Fitting a minibinder to thiamine phosphate synthase

How does a small protein cover a greasy patch that has charges all around it? This site on thiamine phosphate synthase from a Gemmatimonadaceae bacterium sets leucine, isoleucine and methionine beside arginine and aspartate, so a binder must bury nonpolar surface while leaving charged groups with water or a partner.

The target sequence is: MHGTIPVLHALTNDLVLADPGFVTAATAVMHACRARVAIHLRASETSAYRMLDLALELRVVSEQTGSWVLVNDRVDIAMIAGVTGAQLTSRSLSIADARRIAPSMVIGASVHATADAWITAQSGATFLVAGPSGDESAAHVDPMQFVSDVVEAADGCPVIAVGGMTPERVHEVVRAGAVGMAAVRGIWRDDAVTATRRYLAAYDEGFRR

The starting binder, 70 residues long, is: MKEEIKKRVLEVYEGIEDETAREIFRLLVRYGFGVDAEKPEFTDNEDIPDAPPLTPKEVLELAEERRKKK

Computed backbone of the complex, before any changes:
């Protein structure tokens, strides 16, 4: 049903989406990286109509390039736009409800505790995005140990690491067993194509070792 | 465009066979876009706030509260 999970997940925020150059930059990233990148349309204040407009524009590029486009929280927007899927958080529909309305859609799920990893994967998530909560790394001093614990608990469900991810951390991410990483600020810079290429080059070097 | 959104909503809605799934989707688009998949000609867009958008979980909770009032 779904192909290989992209190794780089480029997440947005409201400021990124508000930049008039966003669609141009995202389009360039998708053409440069193709199936190796997923764009997550993620915002807290951006309107549903604006999110749908963005998703519709990027859907066309997604079909041409093989890049993924995911919409945070709003499974309905993902379905209406016909994009790759949705990324669910604790504020979203349950995975079970999302699968009920979109049984074949790519569904990513955010995990902030290892205890949730297995049940989240068993509920039908296509992949997990793992990072300790922003206010504290409760059980773990080492964020990569948290990722490793989630990988073990996920029992084969792919894991994407998030939180402070840079190209220099690719080897740690691979060693922890994650299939890739997610970033916001490391991607959406003056030259997003160059930024994303640095991540992918690090993956190519890391895997060949 | 509102008419393009209605068209896409109806296409998705018609493709959902499970009754519970249809109702969940109907409520999401009703409260998220002001489009009623069962009554698209009577959609009330004037009363639905533009921002910030409710999450799908919040939409389902609101709809359940309104159903209990009836």
């Amino acid at each position: 049903m779904h192909g290989t999970i992209p190794v780089l997940h480029a997440l947005t925020n409201d400021l990124v989406l508000a930049d008039p150059g966003f669609v141009t930059a995202a389009t360039a990233v998708m053409h440069a990286c193709r199936a190796r990148v997923a764009i997550h349309l993620r915002a807290s204040e951006t309107s549903a109509y604006r999110m749908l407009d963005l998703a519709l524009e990027l859907r066309v590029v997604s079909e041409q390039t093989g890049s993924w486009v995911l919409v945070n929280d709003r499974v309905d927007i993902a379905m209406i736009a016909g994009v790759t899927g949705a990324q669910l958080t604790s504020r979203s529909l349950s995975i079970a409800d999302a699968r009920r309305i979109a049984p074949s859609m790519v569904i990513g799920a955010s995990v902030h505790a290892t205890a949730d990893a297995w049940i989240t994967a068993q509920s039908g998530a296509t992949f997990l995005v793992a990072g300790p909560s922003g206010d504290e790394s409760a059980a773990h001093v080492d964020p990569m140990q948290f990722v490793s614990d989630v990988v073990e608990a996920a029992d084969g469900c792919p894991v994407i690491a998030v939180g402070g991810m840079t190209p220099e951390r690719v080897h740690e991410v691979v060693r922890a067993g994650a299939v890739g990483m997610a970033a916001v600020r490391g991607i959406w810079r003056d030259d997003a194509v160059t930024a994303t290429r640095r991540y992918l080059a690090a993956y190519d070097e890391g895997f060949r070792r | 465009m509102k008419e393009e959104i209605k068209k896409r909503v109806l296409e998705v809605y018609e493709g959902i066979e499970d009754e519970t799934a249809r109702e969940i989707f109907r409520l999401l688009v009703r409260y998220g876009f002001g489009v009623d998949a069962e009554k698209p000609e009577f959609t009330d867009n004037e009363d639905i706030p533009d921002a910030p958008p409710l999450t799908p979980k919040e939409v389902l909770e609101l709809a359940e509260e309104r159903r209990k009032k009836k």

All structures and binding effects here come from computation, not measurement. Each variant is built on the best design so far, called the baseline, and compared with it.

Does K57A make the binder–target association less stable? Prediction: No, stability is about the same. K57, in the binder's third helix, rests against target R91, while alanine only grazes R91 and S92. The long side chain seems to add little, and the baseline stays.

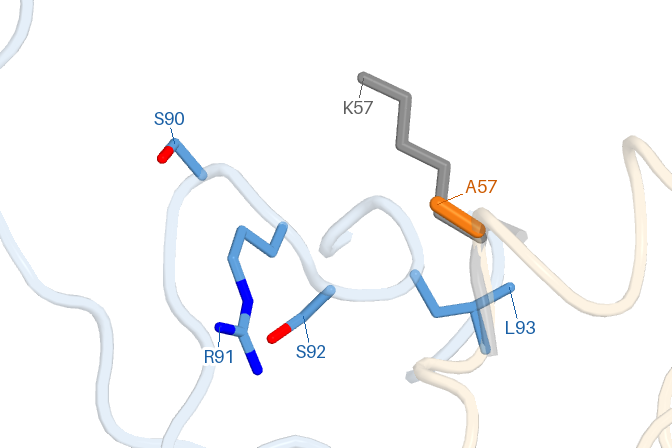
K57A beside target S90, R91, S92 and L93, with the old side chain gray, the new one orange and target residues blue. Throughout, dashed lines are the polar contacts of just the one model drawn; the description keeps to bonds found in a majority of the models.

How do K2E and D18Q affect binding strength? Prediction: It decreases sharply. In the baseline, binder K2 brushes target Y49 and binder D18 forms a salt bridge with target R100. The variant cannot be placed reliably on the target. Losing the charge pair is a plausible cause, but either replacement could contribute.

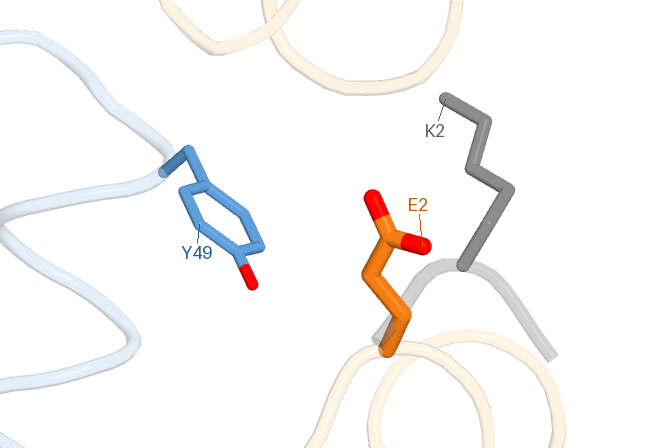
K2E with target Y49.

Would A51Q with K57G mature affinity? Prediction: No, affinity stays flat. Binder loop position 51 makes no lasting contact before or after, and glycine at 57 only skims target R91. The lysine again looks dispensable, and neither replacement is kept.

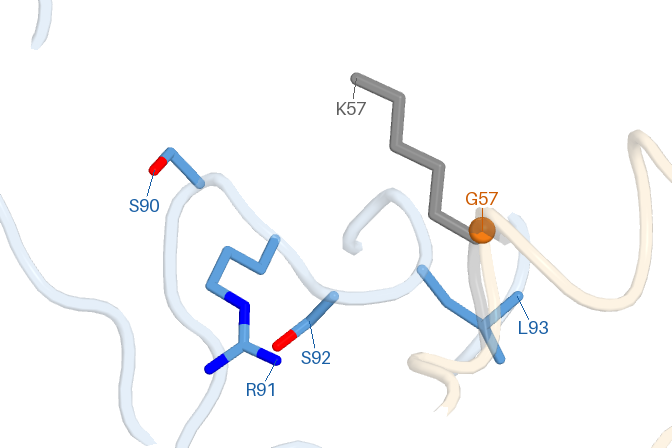
K57G with target S90, R91, S92 and L93.

What happens to binding when the binder carries P53M and T55S? Prediction: Binding probably improves. In the binder's long loop, P53 hardly reaches target T46 and R74. Methionine lies against target S47, A48 and M51 and makes a backbone-to-backbone hydrogen bond with T46, perhaps because it has the amide hydrogen that proline lacks. Serine at 55 stays against target R91 but loses threonine's hydrogen bond to that backbone.

Elsewhere, binder I16 now meets target M79, and binder K57 hydrogen-bonds to the backbone of target S90. This variant cannot divide the credit, and both replacements enter the baseline.

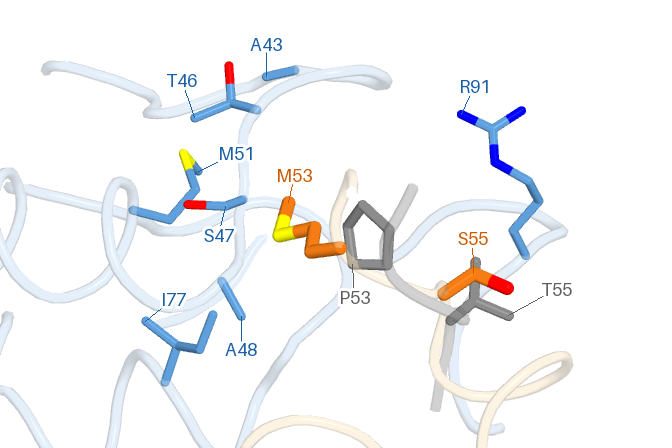
P53M and T55S with target residues including T46, S47, A48, M51 and R91.

Does I16L make the association less stable? Prediction: No, it becomes more stable. Isoleucine in this binder loop sits against target M79, whereas leucine touches M79 and I101 only lightly. Binder K57 gains packing against target S90, but the contacts do not clearly explain the improvement. I16L joins the baseline.

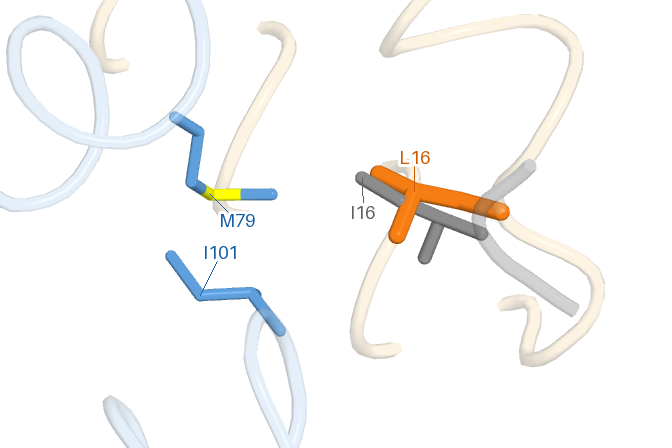
I16L with target M79 and I101.

What is the impact of I48V on binding strength? Prediction: It decreases. Trimming one carbon from this binder loop residue removes a glancing contact with target Y49, while binder M53 picks up target R74. These small changes offer no firm explanation, and isoleucine stays.

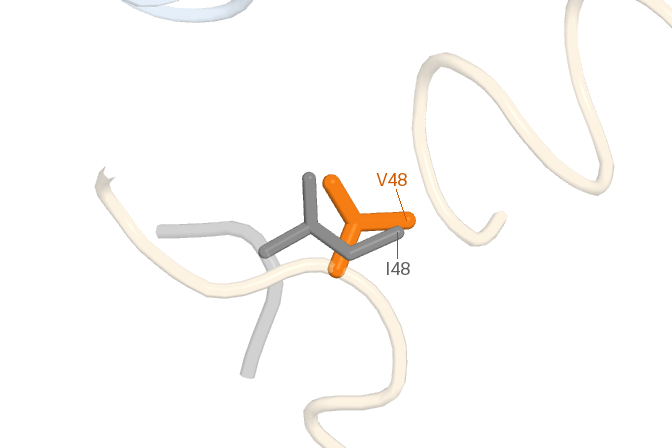
I48V, with no target residue close enough to draw.

Would F33N with S55D count as affinity maturation? Prediction: No, the pair erodes affinity severely. F33, in the binder's second helix, nestles among target A48, Y49, L52, I77 and I80, with a backbone hydrogen bond to Y49. Asparagine merely grazes target D73, R74 and R91, aspartate at 55 loses serine's contact with R91, and the binder shifts. A small polar group probably suits the greasy pocket poorly, though its effect is not isolated. Both are discarded.

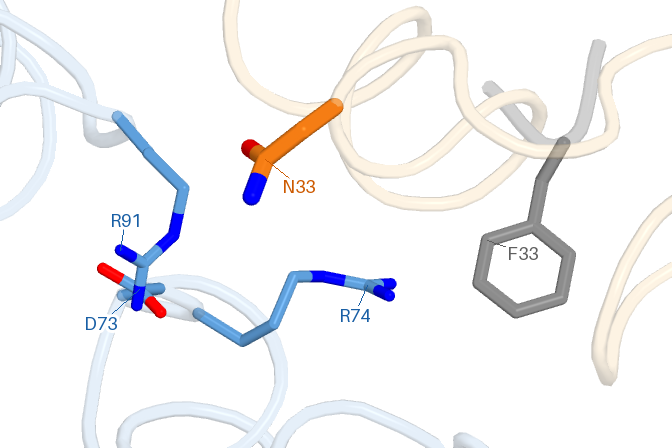
F33N with target D73, R74 and R91, the old binder overlaid on the new pose.

What happens to binding with N45G? Prediction: It probably deteriorates. Neither residue at this binder loop position holds a target contact, though binder K57 loses its packing on target S90. Glycine may loosen the loop, but the contacts cannot establish that. The baseline keeps asparagine.

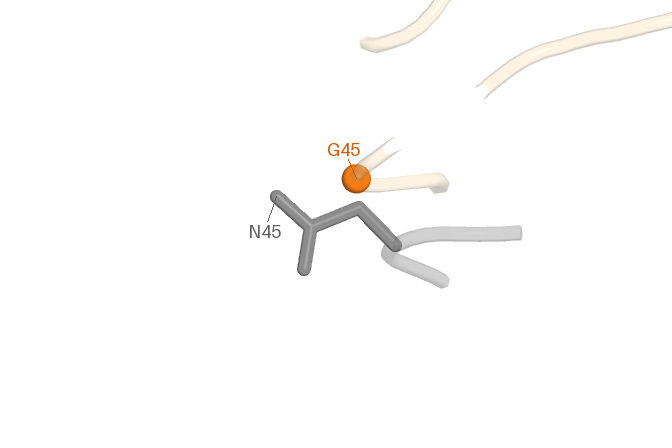
N45G, with no target residue near enough to show.

Do R8V and S55E make the association less stable? Prediction: Yes, much less stable. Despite a like charge nearby at target R59, R8 in the binder's first helix lies along target L56 and I80 and hydrogen-bonds to the I80 backbone. Valine keeps only the I80 packing. Glutamate at 55 still meets target R91, but the binder shifts. Arginine's reach may outweigh its repulsion, or glutamate may fit badly. Neither replacement is kept.

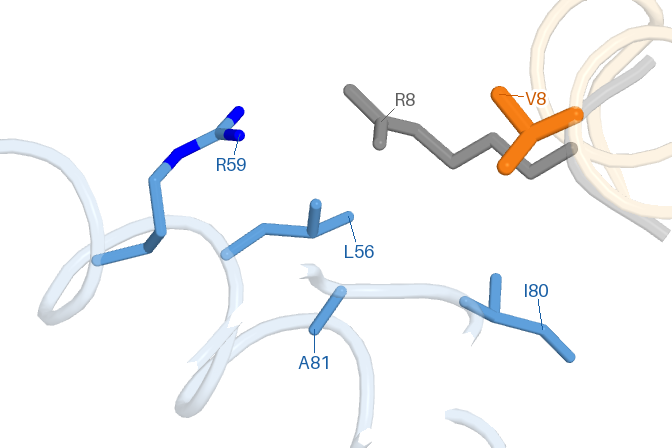
R8V with target L56, R59, I80 and A81.

How do V29S and F33I affect binding strength? Prediction: It decreases greatly. Serine gives up valine's faint contacts with target D76 and I80. Isoleucine lies against target R74 instead of filling phenylalanine's pocket, and binder D18 loses its salt bridge to target R100. Being nonpolar may not suffice at 33, although V29S could share the blame. The baseline stands.

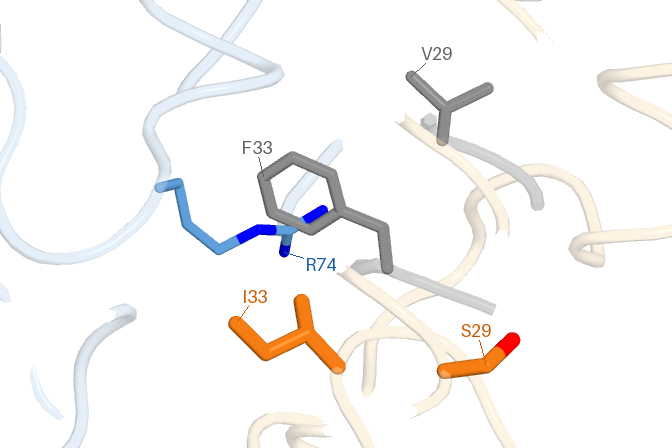
F33I and V29S with target R74, the old binder overlaid on the new pose.

Would S55T be an affinity-maturing replacement? Prediction: No, it erodes affinity heavily. Both residues rest on target R91, while binder M53 gains target R74 and binder K57 loses its packing on target S90. This reversal isolates position 55 and shows that serine, which stays, matters in the present baseline. Threonine's extra methyl may disturb the loop, though the contacts hardly account for so large a drop.

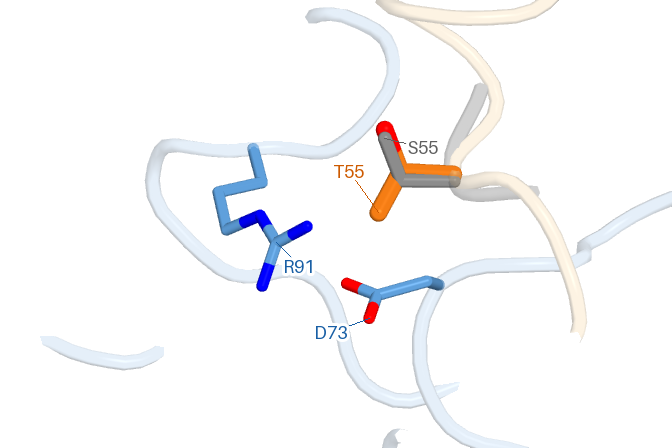
S55T with target D73 and R91.

What happens to binding when the binder carries L28A? Prediction: It probably deteriorates a great deal. Alanine in the second helix still meets target D76, but binder I5 loses target Y49, binder P52 loses target E45, and binder M53 loses its backbone bond to target T46. Leucine's bulk may help seat the wider interface, and it is retained.

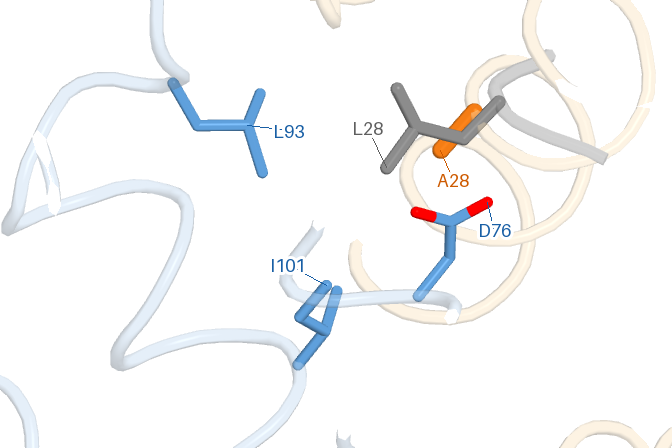
L28A with target D76, L93 and I101.

Do D18E and A51M make the association less stable? Prediction: Yes, far less stable. In the baseline, binder D18 packs and pairs with target R100, and binder A51 skims target T46, S47 and A48. No dependable arrangement emerges for the variant, which is dropped. Glutamate preserves the charge, so its extra length, methionine's bulk or both may be responsible.

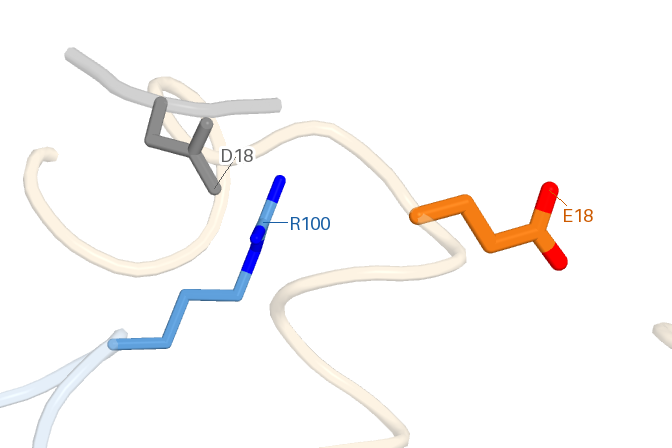
D18E with target R100, the variant overlaid on the earlier design's pose.

What does P49E do to binding strength? Prediction: It is essentially unaffected. Proline in the binder loop brushes target S47 and Y49, while glutamate settles against that tyrosine. The closer contact brings no evident benefit, so the baseline is unchanged.

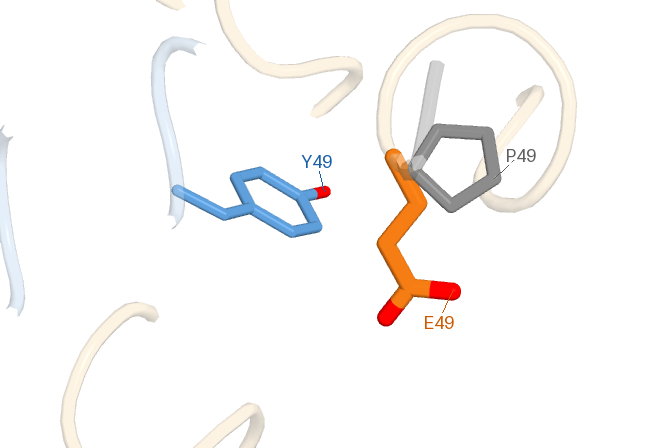
Binder replacement P49E with target Y49.

Would L28Y mature affinity? Prediction: No, it erodes affinity steeply. Tyrosine adds target R74 and L93 to leucine's contact with D76, but backbone hydrogen bonds vanish between binder G32 and target R74 and between binder M53 and target T46. Since alanine also fares badly, the position seems to need an intermediate size. Leucine stays.

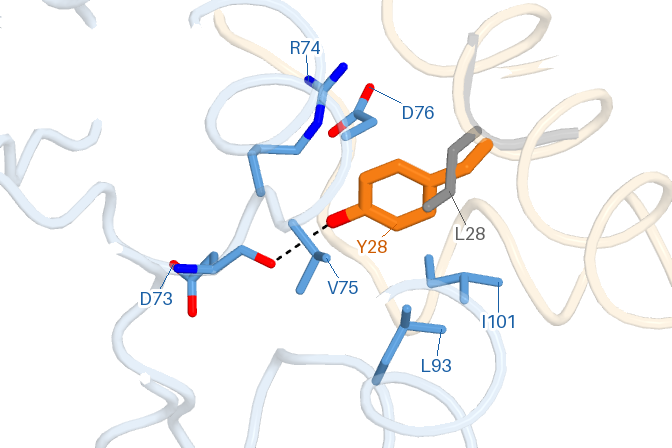
L28Y with target residues including R74, D76 and L93.

What happens to binding with L54T? Prediction: It probably deteriorates. L54 in the binder loop makes a backbone hydrogen bond to target R74, which threonine scarcely reaches. Binder G32 and K57 also lose hydrogen bonds, to target R74 and S90. New bonds from binder D50 and A51 to target S47 and A48 apparently fail to compensate, and the replacement is dropped.

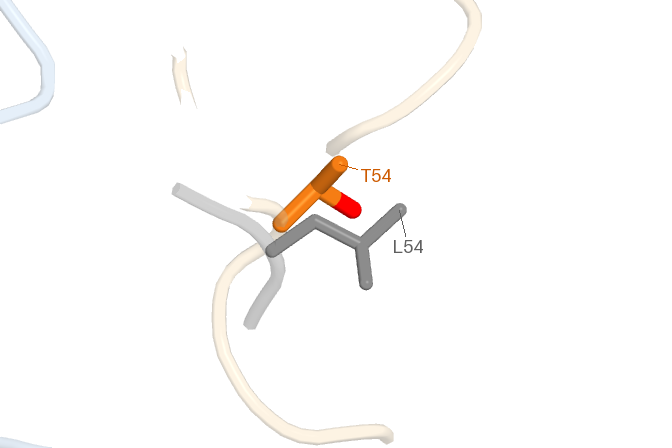
L54T, with no target residue within drawing range.

Do R8I and A21M make the association less stable? Prediction: Yes, much less stable. Isoleucine keeps the packing on target I80 but loses arginine's hydrogen bond and its contact with target L56. Methionine in the second helix adds target D97 to alanine's partners, R100 and I101, yet binder D18 and T20 lose packing on R100, and binder I24 loses D97. Crowding at 21 and shorter reach at 8 are both plausible causes. Neither replacement is kept.

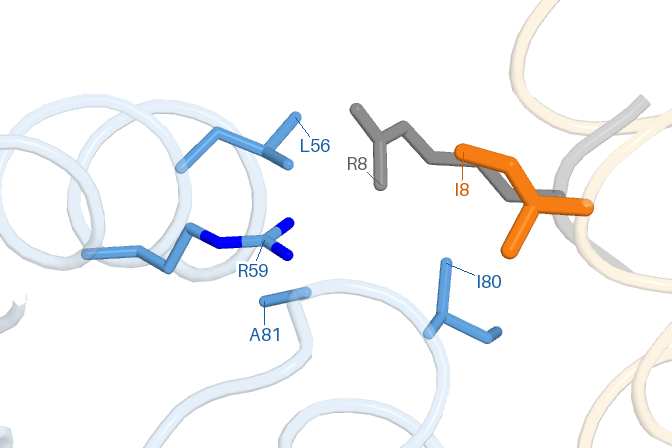
R8I with target L56, R59, I80 and A81.

The best design carries P53M, T55S and I16L. It is predicted to bind far better than the start, with a confidently modelled interface.

Its sequence is: MKEEIKKRVLEVYEGLEDETAREIFRLLVRYGFGVDAEKPEFTDNEDIPDAPMLSPKEVLELAEERRKKK

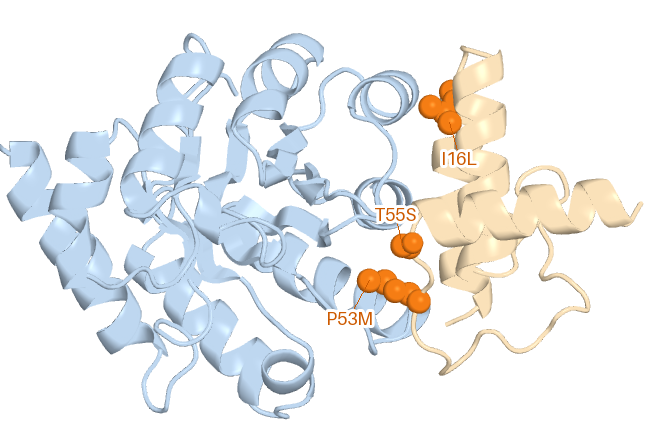
The final complex, with the target pale blue, the binder pale orange and side chains that differ from the start as orange spheres.

For this target, the predictions favor a nonpolar center with well-placed polar edges. Binder F33 fills the pocket around target Y49, L52, I77 and I80, with binder I5, V9, V12 and F25 covering nearby surface, and binder position 28 prefers leucine to alanine or tyrosine. At the edges, the favored design keeps a long R8 reaching the target I80 backbone, and a short acidic D18 and small A21 beside target R100. The evidence for those three, as for F33, comes from paired replacements.

In the binder's loops, the predictions favor leucine at 16, methionine at 53 together with serine at 55, and the original N45, I48 and L54. Binder positions 49 and 57 tolerate the replacements tried. They argue against shrinking F33, putting threonine or an acid at 55, and adding contacts at the expense of the hydrogen bonds to target T46 and R74.